Binder substitutions against a YceI-like protein

The target was the lipid/polyisoprenoid-binding YceI-like domain-containing protein from Pseudomonadota.

Target sequence: MNKTLIALALTSTLNVSAFAADSYTIDSRHTFPSFEVSHLGFSIQRGRFNNSAGKITLDTSAKSGSIDVTIDTASIDTGLAELEKHLQGEDFFDVAKYPTITFTSKSLKFEGDKLIGANGDFTMHGVTKPVNLVIDHFRCAPHPMNKKPTCGANATTTIKRSEFGITKYVPAVGDEVKIVIQVEATKD

Starting minibinder sequence: DAKLARQVEDTVDFFIDVEVGIHRRLVAREGMRGRGIRPYTRAEIQEMKDRFRGYLRPMFARQRARMRRARAAAIANGLPPPREA

Here is the predicted structure of the unmutated complex.
Amino acid sequence: MNKTLIALALTSTLNVSAFAADSYTIDSRHTFPSFEVSHLGFSIQRGRFNNSAGKITLDTSAKSGSIDVTIDTASIDTGLAELEKHLQGEDFFDVAKYPTITFTSKSLKFEGDKLIGANGDFTMHGVTKPVNLVIDHFRCAPHPMNKKPTCGANATTTIKRSEFGITKYVPAVGDEVKIVIQVEATKD
Amino acid sequence: DAKLARQVEDTVDFFIDVEVGIHRRLVAREGMRGRGIRPYTRAEIQEMKDRFRGYLRPMFARQRARMRRARAAAIANGLPPPREA
């Protein structure tokens, strides 16, 4: 066997090993980024986005991975159609101009084999800011119905919407927004 | 002060317009059923605006004071001042 064939085989093996990091596709039917905001000081109001998509990679032994999530801003759901129209408009998410919210991360935090956080770039309303997600639940297992490897998580963070240029009616509609996420993803 | 007054008035108008719109739809629906629900009078709308303005003004004033203190602190530390709401 000549030395050229051995070098080619080693290169192909190294490429396969780099690709062996586990890749997951977000299940949009079980993934709903949600927000909480104060309303007139009376209550915390909640809304969510119904359509999210993305990819996650995890390498537990290397304690690394990536997140690439896109949220459709027109998919906002508060249970009140009048409120949804206002939130889609120029005073708030302005979905005609900013159709997506994105989160991208290559900085995952592990405690042992357990994913506990992610630092990444959060882009909303045309503004990108660093955001730290706290992950307080994380589990990967074969799905009980179809055996496909599945991961799920719960995450939270807090932002100030004024830092993203969404300033109308602050503080009557609160500036601080708690983001609460449930996500499920299936191995590719 | 003029900016504060405009922000408060914009907010009053937004919330009251939403309330009046919702009430108008209720009147249309219940009026078809013969219920005695009626539209707000102009005087009632003005009274709601006046009460709500009184509620909002101190909230906006506290927020502006908070932002001015945050701006001063950022400048003192050589940081970019925060955006005003």

All structures here were computed, so every effect on binding is a prediction rather than a measurement.

Trial 1 made E30->R in the binder's first helix, and binding was predicted to remain comparable. Neither glutamate nor arginine kept a steady contact with the target, which probably explains why reversing the charge mattered so little. The starting design remained the incumbent, the best design so far.

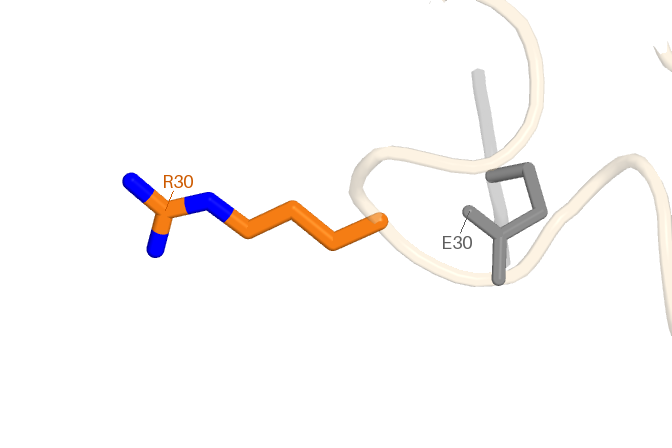
Binder E30->R, with the old side chain gray and the new one orange; target residues, blue in close-ups, are too distant to appear here. Dashes in these pictures mark polar contacts in a single prediction; a bond that most other predictions lack is treated as absent in the text.

Trial 2 made F52->L in the second helix, and the predicted consequence for complex formation was a gain. Phenylalanine had rested against target L40, whereas leucine only grazed it. Elsewhere, binder F14 reached target F92, binder D17 hydrogen-bonded to target H86, and binder I22 met target L80, although binder A85 left target V170. The smaller side chain may have let the first helix settle more closely. L52 was carried forward.

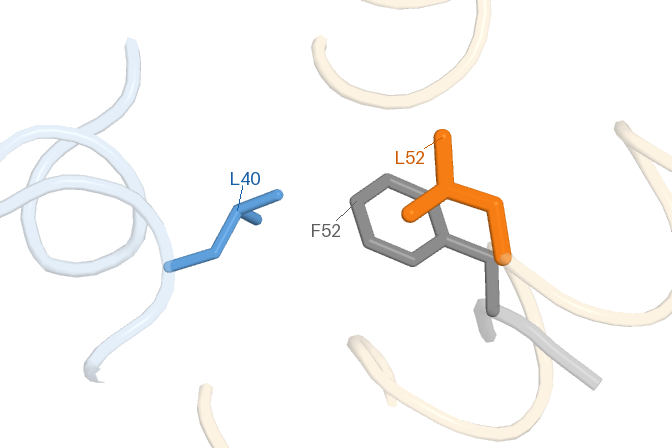
Binder F52->L beside target L40.

Trial 3 combined D10->W in the first helix with F60->V in the second, and the modeled complex suggested looser binding than the incumbent's. Aspartate had only brushed target K168 and Y169; tryptophan lay against Y169, and binder Q7 gained a hydrogen bond to the target backbone at V170. However, phenylalanine had covered target V170, P171 and A172, while valine scarcely reached P171. Losing that nonpolar cover was a plausible cost, but neither substitution was tested alone. Both were dropped.

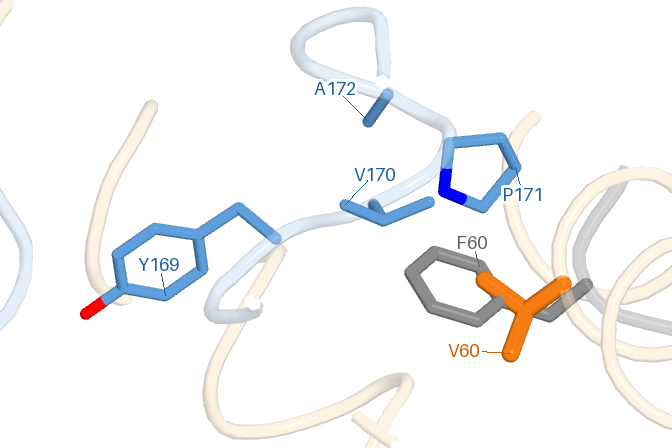
Binder F60->V with target Y169, V170, P171 and A172.

In trial 4, owing to A85->V at the binder's C-terminus, the complex was predicted to strengthen. Alanine had no lasting target contact in the incumbent. Valine nestled against target S162 and V170, and binder R83 gained a hydrogen bond to the backbone of S162. The larger nonpolar side chain appeared to anchor the tail, and it was kept.

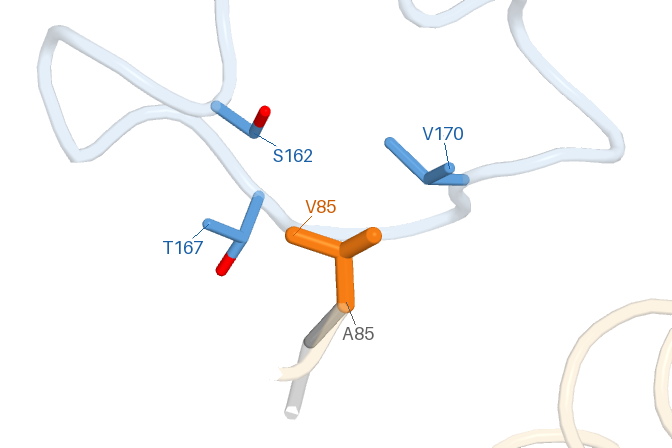
Binder A85->V with target S162, T167 and V170.

After Q63->Y in the second helix, in trial 5, predicted binding stayed about the same. Glutamine had touched target P171, and tyrosine extended that contact to V170, but binder F60 lost contact with target Y169. The two changes may have offset each other. The incumbent kept Q63.

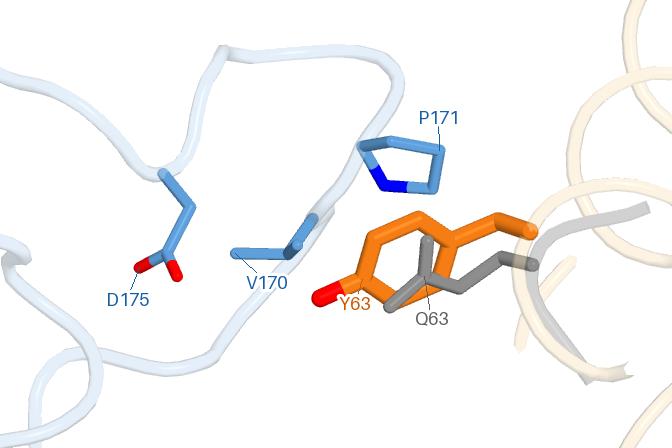
Binder Q63->Y with target V170, P171 and D175.

Trial 6 made T11->I in the first helix, and the result was a large loss in predicted binding. Threonine had sat against target Y169. The variant could not be placed on the target with confidence, so its contacts offered no explanation. T11 stayed.

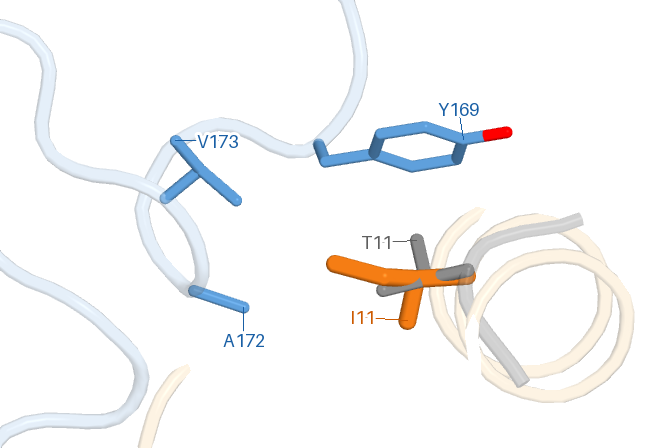
Binder T11->I with target Y169, A172 and V173.

Trial 7 paired F15->L in the first helix with Q63->M, and the model pointed to looser binding. Phenylalanine had contacted target H39, L40, A172 and V173, of which leucine retained only L40. Methionine added target V170 to glutamine's contact with P171. Meanwhile, binder F60 lost target A172, binder V85 lost target V170, and binder R83 lost its hydrogen bond to target S162. These scattered losses could not be assigned to either substitution, and neither was kept.

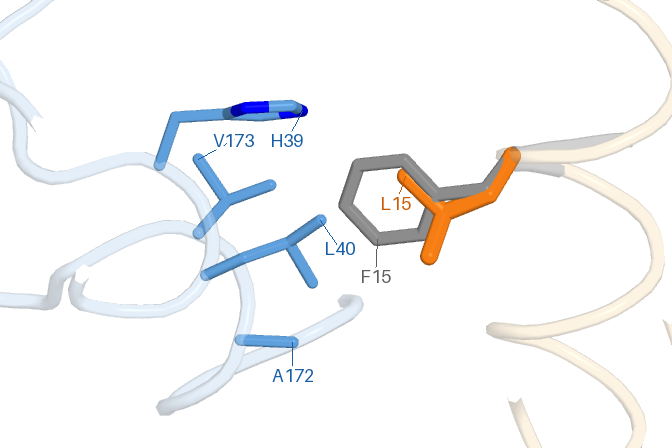
Binder F15->L with target H39, L40, A172 and V173.

With F15->M and the tail substitution R83->V in trial 8, the modeled complex strengthened. Methionine retained target L40 and A172 while giving up H39 and V173. Valine lay against target S162, replacing arginine's hydrogen bond to that residue's backbone. Binder M59 also gained target L40, and binder V85 gained target T167. A flexible methionine and a compact valine may have helped their neighbors fit, though their separate effects were unknown. Both entered the incumbent.

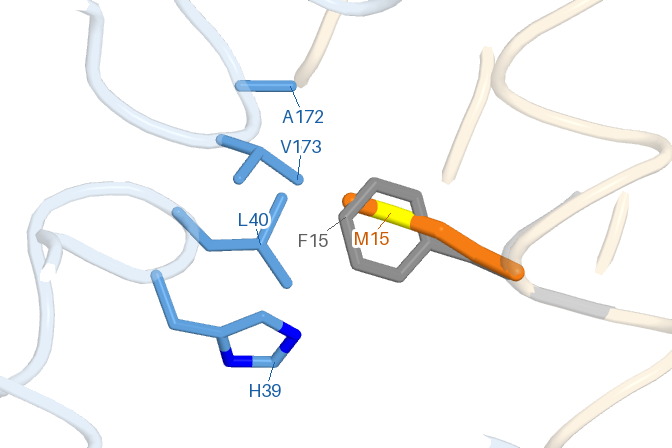
Binder F15->M with target H39, L40, A172 and V173.

After M59->R in the second helix, in trial 9, predicted binding deteriorated sharply. Methionine had bridged target L40, P171 and A172, whereas arginine made only a glancing contact with P171. A charged group is costly to bury among nonpolar side chains, which probably kept arginine from filling the same space. M59 was retained.

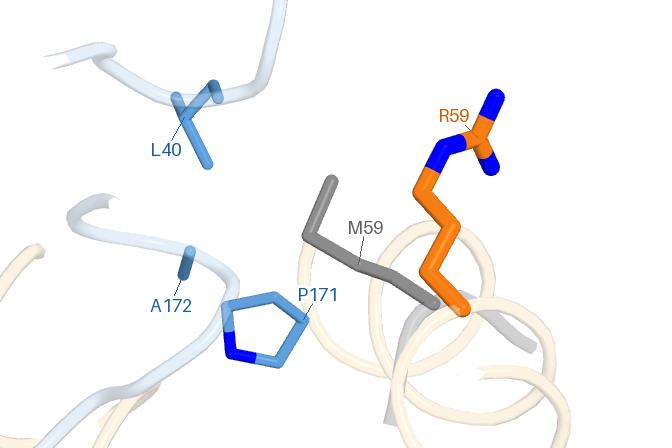
Binder M59->R with target L40, P171 and A172.

Trial 10 made T11->F, and the computed effect on complex formation was a large loss. Threonine had contacted only target Y169, while phenylalanine also reached L40, A172 and V173. Yet binder M15 lost target A172, and binder D17 lost both its hydrogen bond and its packing with target H86. The ring may have crowded its neighbors and shifted the helix, making its extra contacts a poor trade. The incumbent stood.

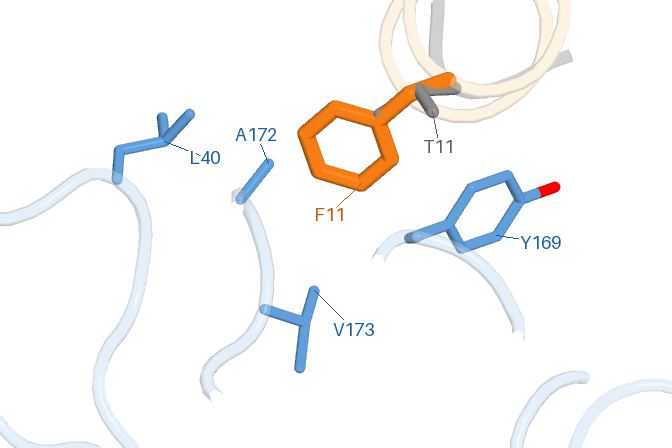
Binder T11->F with target L40, Y169, A172 and V173.

In trial 11, the modeled complex suggested that R25->M, in the first helix, loosened binding. Arginine had formed a salt bridge with target E82, but methionine only skimmed A81 and E82. Binder V18 also parted from target L83. Removing the positive partner of an acidic target residue was the likely cost, and R25 stayed.

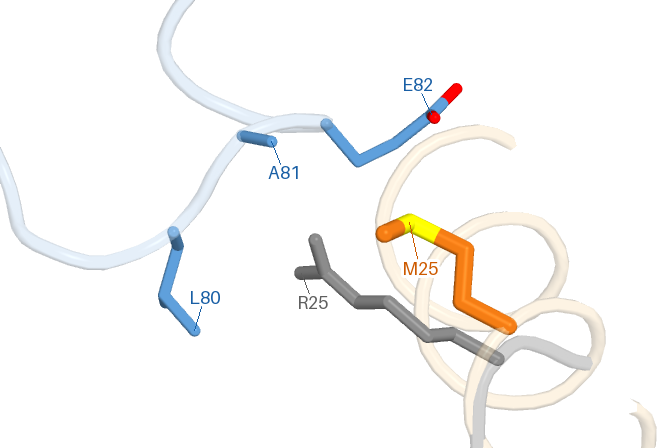
Binder R25->M with target L80, A81 and E82.

Trial 12 repeated Q63->Y, now alongside binder M15 and V83, and the complex was predicted to hold about as before. Tyrosine again touched target V170 as well as P171. Binder R25 gained packing against target E82, while binder V18 lost target L83. The ring's wider reach brought no clear benefit in either background, so glutamine remained.

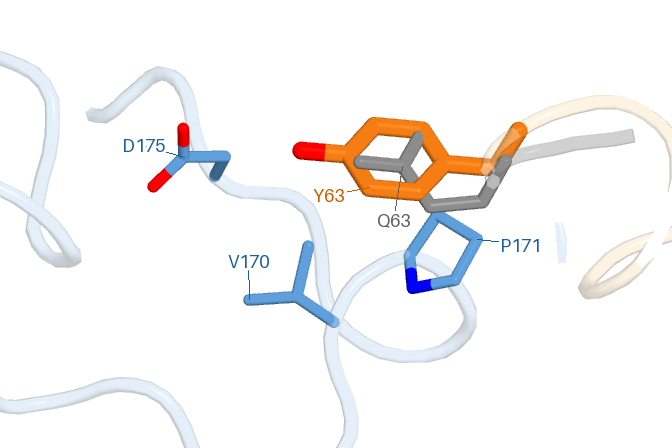
Binder Q63->Y near target V170, P171 and D175.

Trial 13 repeated T11->I on the newer incumbent, and predicted binding deteriorated greatly. Isoleucine kept threonine's contact with target Y169, but binder F14 lost target F92, binder M15 lost target A172, and the hydrogen bond from binder D17 to target H86 disappeared. Both isoleucine and phenylalanine are larger than threonine and lack its hydroxyl, so either added bulk or lost polarity could have been responsible at this position. T11 was retained.

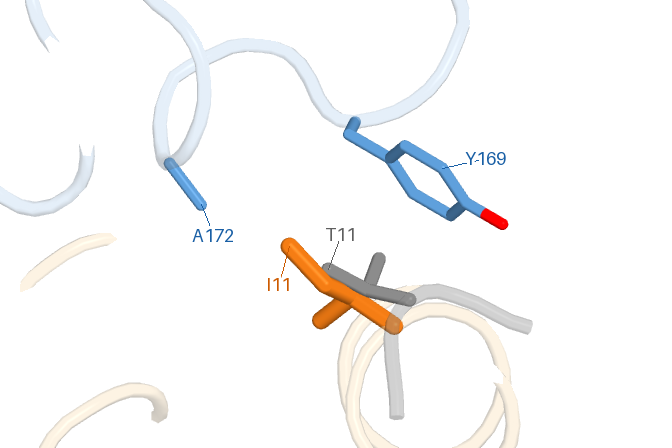
Binder T11->I with target Y169 and A172.

Trial 14 made D17->L in the first helix, and the predicted consequence was a loss of binding strength. Leucine still leaned on target H86, but its side chain could not replace aspartate's hydrogen bond. The salt bridge from binder D10 to target K168 also went, as did the contact of binder V18 with target L83. The histidine seemed to prefer a polar partner here, and D17 stayed.

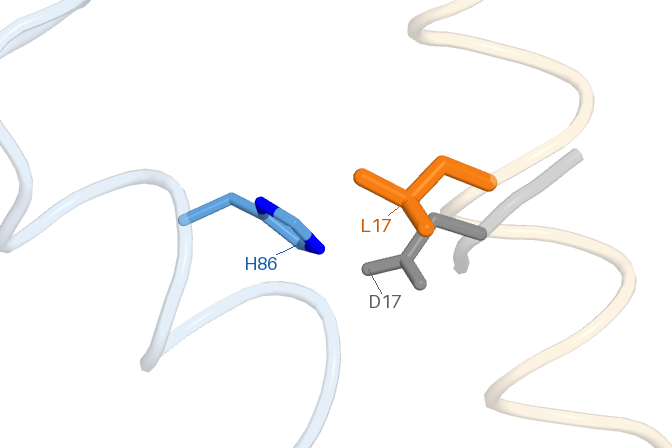
Binder D17->L beside target H86.

In trial 15, the model indicated that I22->E, in the first helix, tightened binding. Isoleucine had contacted only target L80. Glutamate preserved that contact, lay against target E82 and hydrogen-bonded to the backbone of A81 and E82. Binder R25 also gained packing against those two residues. Backbone NH groups at the start of a helix often lack partners, which may explain why a carboxylate suited this spot despite the acidic target side chain nearby. The substitution was carried forward.

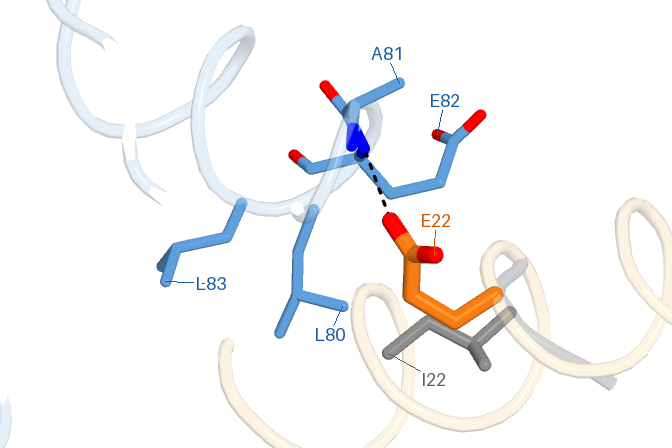
Binder I22->E with target L80, A81, E82 and L83.

In trial 16, owing to D10->Y, the complex was predicted to weaken. Aspartate had formed a salt bridge with target K168, whereas tyrosine made only faint contact with target Y169. The neutral ring apparently offered too little to replace the charge pair, and D10 was kept.

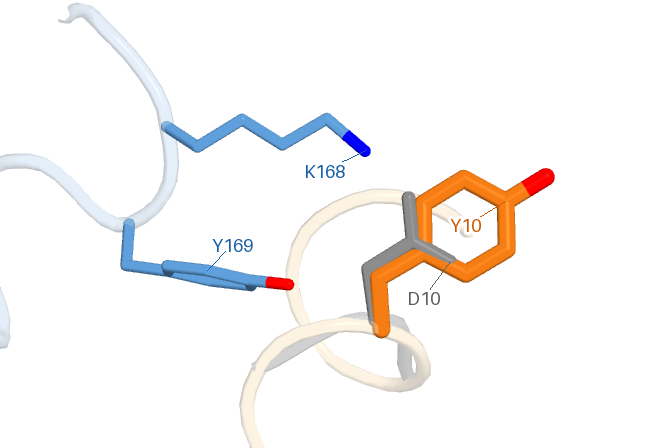
Binder D10->Y with target K168 and Y169.

After V18->Y in the first helix, in trial 17, predicted binding fell steeply. Valine had fitted against target L83 and H86, and tyrosine touched E82 as well. However, binder F14 lost target L83, binder D17 lost its hydrogen bond to target H86, and binder D10 lost its salt bridge to target K168. The bulky ring probably displaced the helix, and V18 stayed.

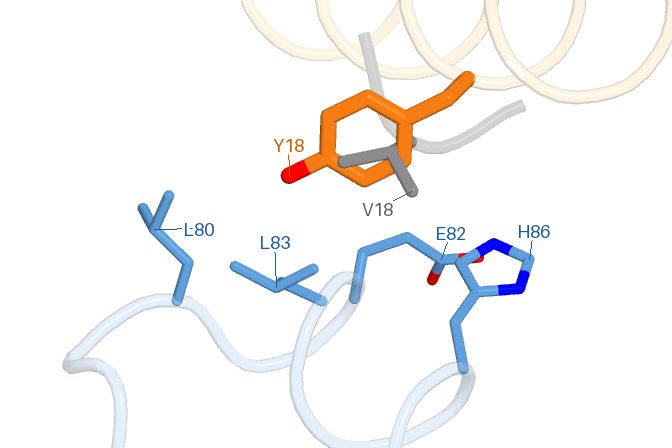
Binder V18->Y with target L80, E82, L83 and H86.

The best design overall was the incumbent from trial 15, carrying F15->M, I22->E, F52->L, R83->V and A85->V. It ranked far above the start in predicted binding, and its interface was modeled with confidence.

Final sequence: DAKLARQVEDTVDFMIDVEVGEHRRLVAREGMRGRGIRPYTRAEIQEMKDRLRGYLRPMFARQRARMRRARAAAIANGLPPPVEV

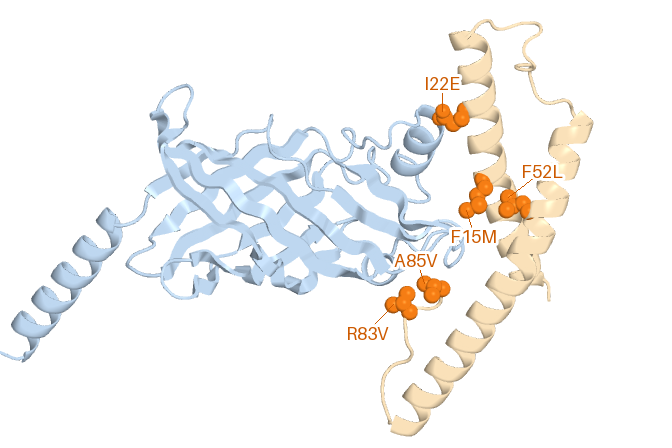
The final complex, with the target pale blue, the binder pale orange and the side chains that differ from the start as orange spheres.

The predictions favored nonpolar cover for the target loops around L40 and Y169 to A172, supplied by binder M15, M59 and F60, with leucine preferred to phenylalanine at binder position 52. Two aromatic binder residues also carried the interface but were never varied: F14 lay against target L83, H86, F92 and Y169, and Y55 contacted target L40 and F42 while hydrogen-bonding to the L40 backbone. In the tail, the models favored V85 against target S162, T167 and V170; binder V83 and M15 were supported only as a pair.

Around that core, the predictions favored matched polar partners: binder D10 for target K168, binder D17 for target H86, binder R25 for target E82, and binder E22 for the target backbone at A81 and E82. They argued against replacing binder D10, D17 or R25 with hydrophobic residues, placing a positive charge at binder position 59, or enlarging binder T11 or V18, where bigger side chains came at the expense of contacts along the first helix.